The target is a NUDIX hydrolase from Burkholderiales.

Target sequence: MAIETPQGLLKLISYVGVRRAGRLLIVRYDTPPNPDKPGWWIPAPEAAYGEDPLEVAARELSRLGYDDVMPRVVDVESFPVGERNWHVVVHCLAEVHADPQPGAGIAQWRWCSEAELPEAAEFAHKRWEQALARRLIRFGAA

Starting binder sequence: SDDEEDKKRLKRAQKLFDEAERKYRKIKKKYKKGEYDGKTIDELEEILDLIEEAYDELEKVTSPKHDRKKRKLLFGLEVLEFNVEQLIDALQ

Every structure and outcome here comes from a prediction, and none has been confirmed by experiment.

What does E78→Y, in the binder's third helix, do? The variant comes out ahead in the prediction. The glutamate formed a salt bridge with target R127 and a hydrogen bond to its backbone. Tyrosine gives those up, but lies against the target's H125 and K126 and hydrogen-bonds to the backbone of A124. A broad ring with a polar tip seems to suit this loop, and the variant becomes the reference.

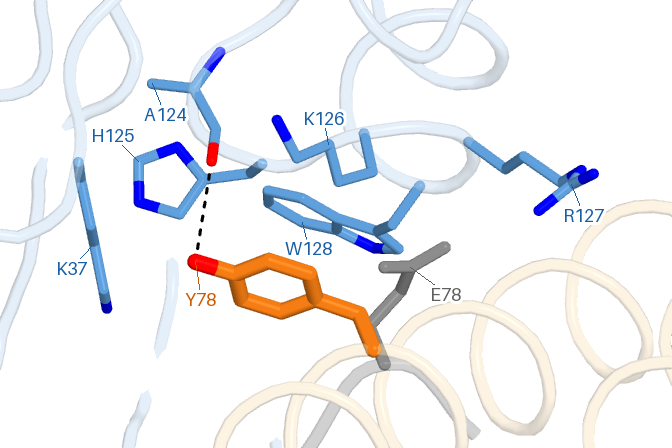
E78→Y beside target A124, H125, K126 and R127, with the old side chain in gray, the new one in orange and target residues in blue. Only one of the repeated predictions is pictured each time, with dashes for its possible hydrogen bonds; some don't hold up in repeat predictions, and the text doesn't count them.

How does F75→P, in the same helix, fare? Predicted affinity falls sharply. The phenylalanine rested on the target's F79, V81 and W128, whereas with proline the model cannot place the binder reliably. Proline removes the ring and tends to disrupt helices, and either could be responsible.

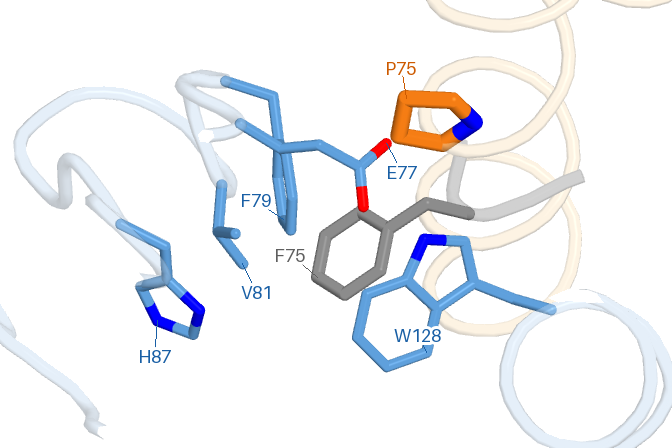
F75→P with target F79, V81, H87 and W128.

What about E52→A, in the binder's second helix? Predicted binding is essentially unchanged. The glutamate paired with target R127, and alanine makes no lasting contact. That salt bridge appears dispensable, but removing it gains nothing, so the reference keeps E52.

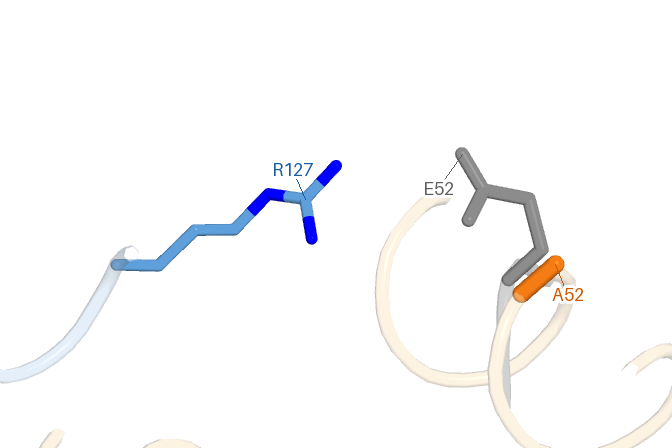
E52→A with target R127.

What happens with F75→Y in the binder? Predicted binding is stronger. The ring stays against target F79 and W128, loses touch with V81, and now meets H87, with which it forms a hydrogen bond. The added hydroxyl probably helps by finding a polar partner at the edge of an aromatic patch. Y75 joins Y78 in the reference.

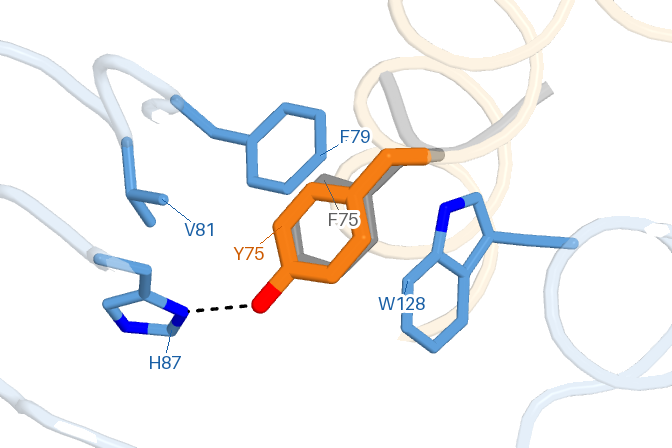
F75→Y with target F79, V81, H87 and W128.

How do R68→E, K72→Q and Q86→E work together in the third helix? The variant is far less likely to bind, by the model, which finds no dependable arrangement for the complex. Binder R68 had paired with target D75 and hydrogen-bonded to the backbone of V76. Binder K72 had bonded to the backbone of target S78 and leaned on F79, while Q86 only grazed target D36. New negative charges near the target's aspartates could be repelled, though no single mutation can be blamed.

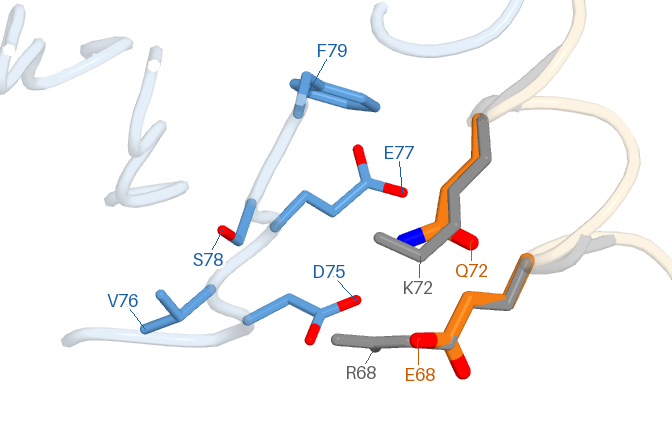
R68→E and K72→Q with target residues D75 through F79.

What does the binder make of Y75→H? It becomes a poorer predicted binder. Histidine still touches target F79 and W128, but the contact and hydrogen bond with H87 disappear, probably because the smaller ring lacks the reach. A new hydrogen bond from binder Y78 to target K37 does not make up the difference.

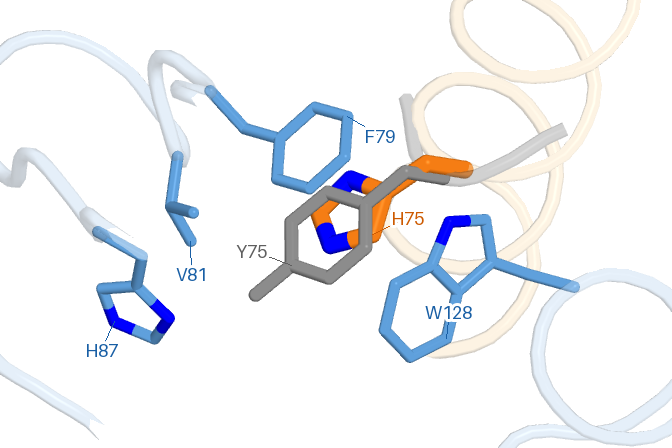
Y75→H with target F79, V81, H87 and W128.

Does Y55→Q, in the second helix, change anything? Predicted affinity holds about level. Glutamine lies against target R127 just as tyrosine did, which suggests that this contact does not need an aromatic ring. The reference stays as it is.

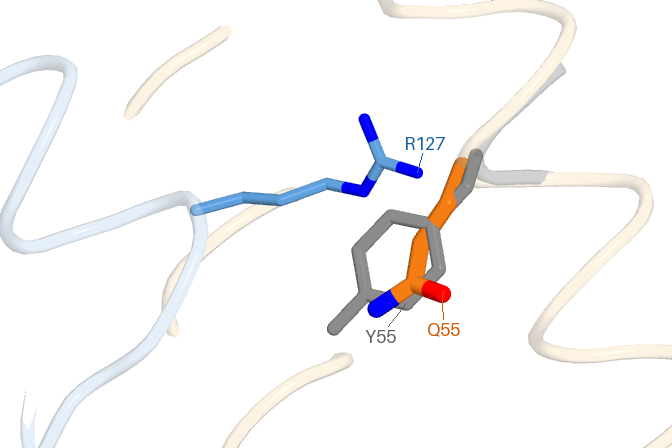
Y55→Q with target R127.

And F82→W, in the binder's third helix? The prediction is much the same as for the reference. Phenylalanine touched both D36 and K37 on a target loop, while tryptophan touches only D36. The larger ring finds no new partner, and F82 is retained.

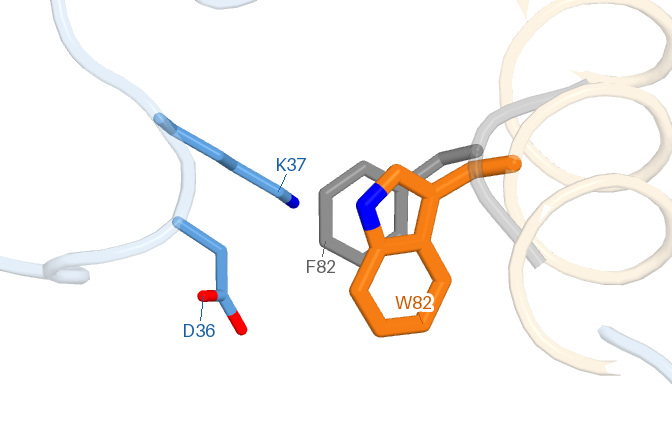
F82→W with target D36 and K37.

Where does Y75→M leave the binder? It comes out far behind in the prediction. Methionine contacts target E77 and F79, abandoning H87 and W128, and the whole binder shifts. Binder R68 loses its hold on target D75 and V76, and K72 loses its bond to S78. The new position brings salt bridges from binder D56 and E59 to target R127, yet these do not compensate. The ring at 75 may be what keeps the helix seated.

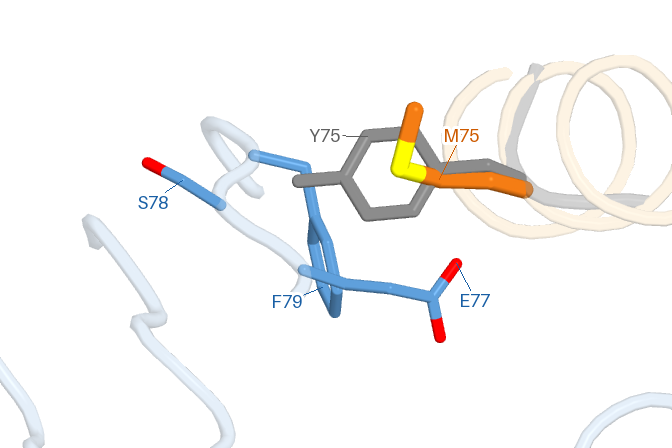
Y75→M with target E77, S78 and F79, the old binder overlaid on the new pose.

How does Y75→L compare with the reference? Predicted affinity falls. Leucine also trades target H87 and W128 for E77 while keeping F79, and the binder shifts with the same gains and losses seen with methionine. Hydrophobicity alone seems insufficient here. The contacts do not explain why leucine costs less than methionine.

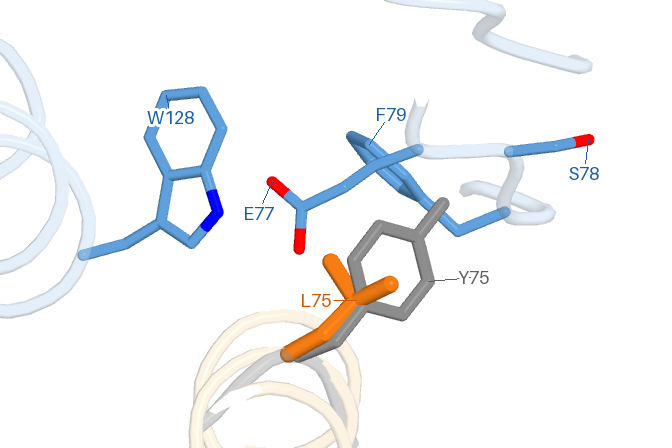
Y75→L with target E77, S78, F79 and W128, the old binder overlaid on the new pose.

What comes of combining E21→R, Y55→F and R68→L, one in each binder helix? Predicted binding is weaker. Position 21 loses a marginal contact with target G82, and F55 still rests on R127. Leucine at 68 cannot reproduce the arginine's bonds to target D75 and V76. Binder Y78 also exchanges its bond to target A124 for one to K37. Losing R68 is a plausible cause, but this variant does not isolate it.

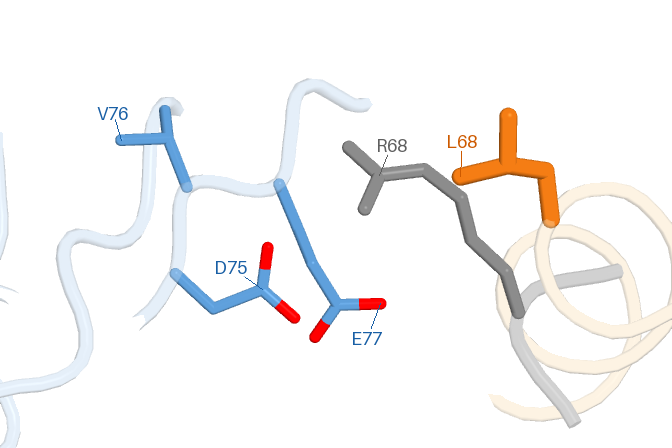
R68→L with target D75, V76 and E77.

What about E21→L alone, in the first helix? The predicted affinity hardly moves. Glutamate only brushed target G82, and leucine makes no consistent contact, so the position seems peripheral. The mutation is not kept.

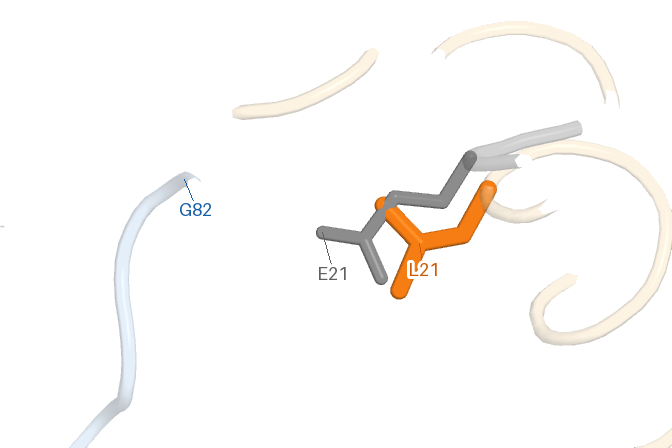
E21→L with target G82.

How does the binder respond to R71→K, K72→R and Y75→R? This variant comes out behind in the prediction. K71 keeps the salt bridge to target D75 but not the one to E77, which now pairs with binder R75. That arginine leaves target H87 and W128, and R72 gives up the contacts with S78 and F79. The binder shifts, gaining salt bridges to target E83 and R127 while losing R68's bonds. The resemblance to the methionine and leucine variants points toward the missing ring, although the other mutations may contribute.

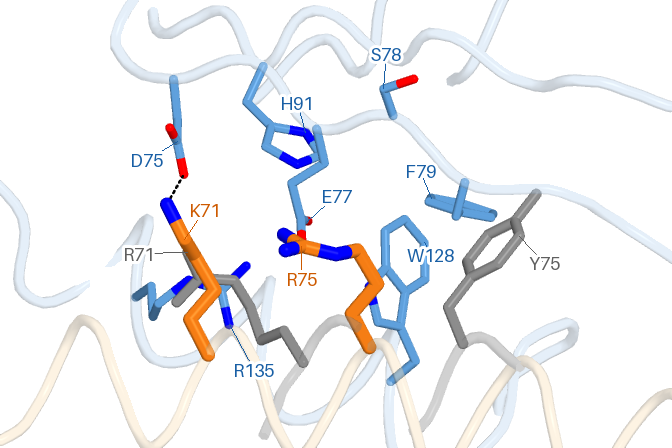
R71→K and Y75→R with target residues including D75, E77, F79, W128 and R135.

What is the effect of R25→Q, in the binder's first helix? The model rates it about even with the reference. Arginine hydrogen-bonded to the backbone of target G82, whereas glutamine merely skims G82 and E83. That bond appears to add little, and the reference is unchanged.

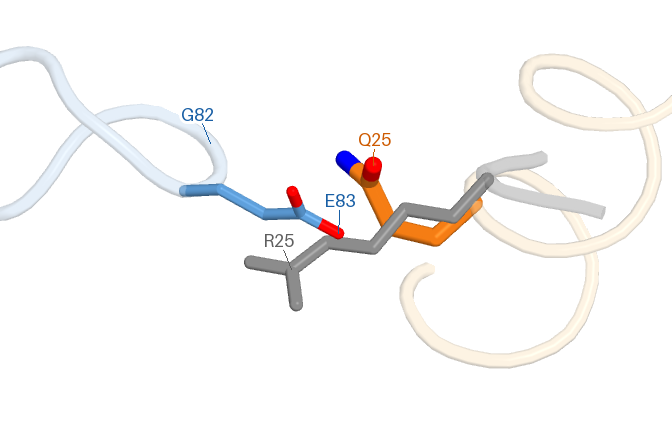
R25→Q with target G82 and E83.

What happens when the binder takes Y55→D, R71→M and D89→K together? Predicted affinity rises, and this becomes the reference. R71 had formed salt bridges with target D75 and E77, but also sat near the like-charged R135. Methionine instead nestles against W128, A131 and L132, a hydrophobic patch on a target helix.

Binder D55 stays against target R127, which gains salt bridges from binder D56 and E59. K89, where aspartate had no stable contact, just reaches target D36, and binder R68 now lies near target R135. Better hydrophobic burial and a more acidic surface around R127 are both reasonable explanations, and their shares cannot be separated.

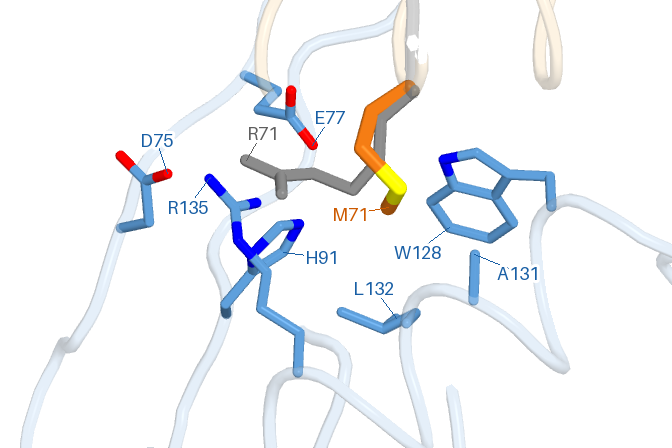
R71→M with target residues including D75, E77, W128, A131, L132 and R135.

What do D56→N, Y75→P and F82→L do to this reference? The result is a much poorer predicted binder, with no trustworthy placement on the target. The mutations remove a charge that paired with target R127, the ring that met F79, H87 and W128, and the ring beside D36 and K37. Proline at 75 was very damaging by itself earlier, so it may be enough to account for this.

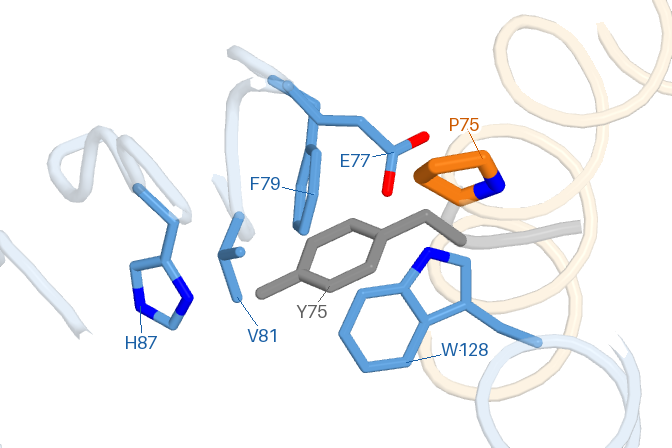
Y75→P with target F79, V81, H87 and W128.

How do D55→Y, Y78→E and Q86→E fare in the binder? Predicted binding is much weaker. Y55 still touches target R127, but the salt bridges from binder D56 and E59 vanish. E78 stays beside target H125 and K126 and pairs with K37, yet loses the backbone bond to A124. E86 no longer holds the glutamine's contact with target D36. The drop agrees with the earlier preference for tyrosine at 78, though all three mutations may play a part.

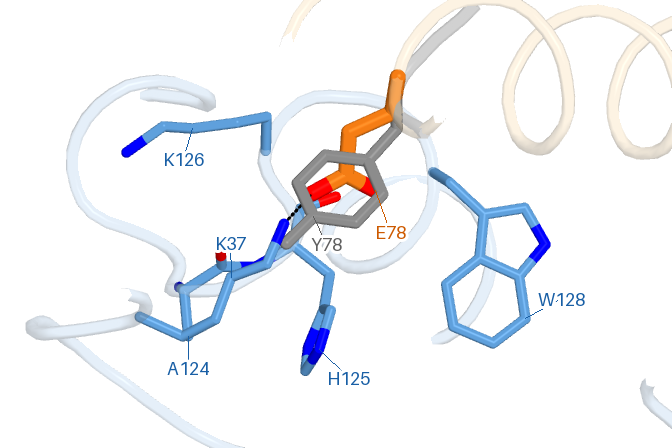
Y78→E with target K37, A124, H125, K126 and W128.

The best design overall carries Y55→D, R71→M, F75→Y, E78→Y and D89→K. It comes out far ahead of the starting binder in the prediction, and its interface is modelled with confidence.

Final binder sequence: SDDEEDKKRLKRAQKLFDEAERKYRKIKKKYKKGEYDGKTIDELEEILDLIEEADDELEKVTSPKHDRKKMKLLYGLYVLEFNVEQLIKALQ

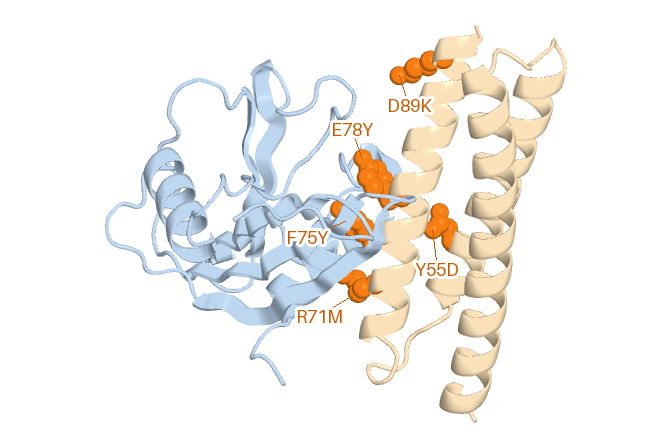
The final complex, with the target in pale blue, the binder in pale orange and side chains that differ from the start as orange spheres.

For this target, the predictions favor an interface built on the binder's third helix, with tyrosines at 75 and 78. Y75 spans target F79 and W128 and hydrogen-bonds to H87, while Y78 lies along H125 and K126 and bonds to the backbone of A124. These are the best-supported choices, since each improved the prediction alone.

Around them, the favored design has hydrophobic M71 and L74 against target W128, and long, positive R68 and K72 reaching the strand from target D75 to F79. Acidic D55, D56 and E59 face target R127, and F82 and Q86 meet the loop at target D36. Most of these were changed only in combination, and L74 and E59 not at all, so their individual value is less certain. The substitutions tried singly at binder positions 21, 25, 52, 55 and 82 make little difference.

The predictions argue against proline, a non-aromatic side chain or the shorter histidine at binder position 75, and against glutamate at 78. More tentatively, they discourage removing R68 or adding an acid at 86. Extra salt bridges are no substitute for a well-seated ring, as the variants that gained them while losing Y75 all came out behind in the prediction.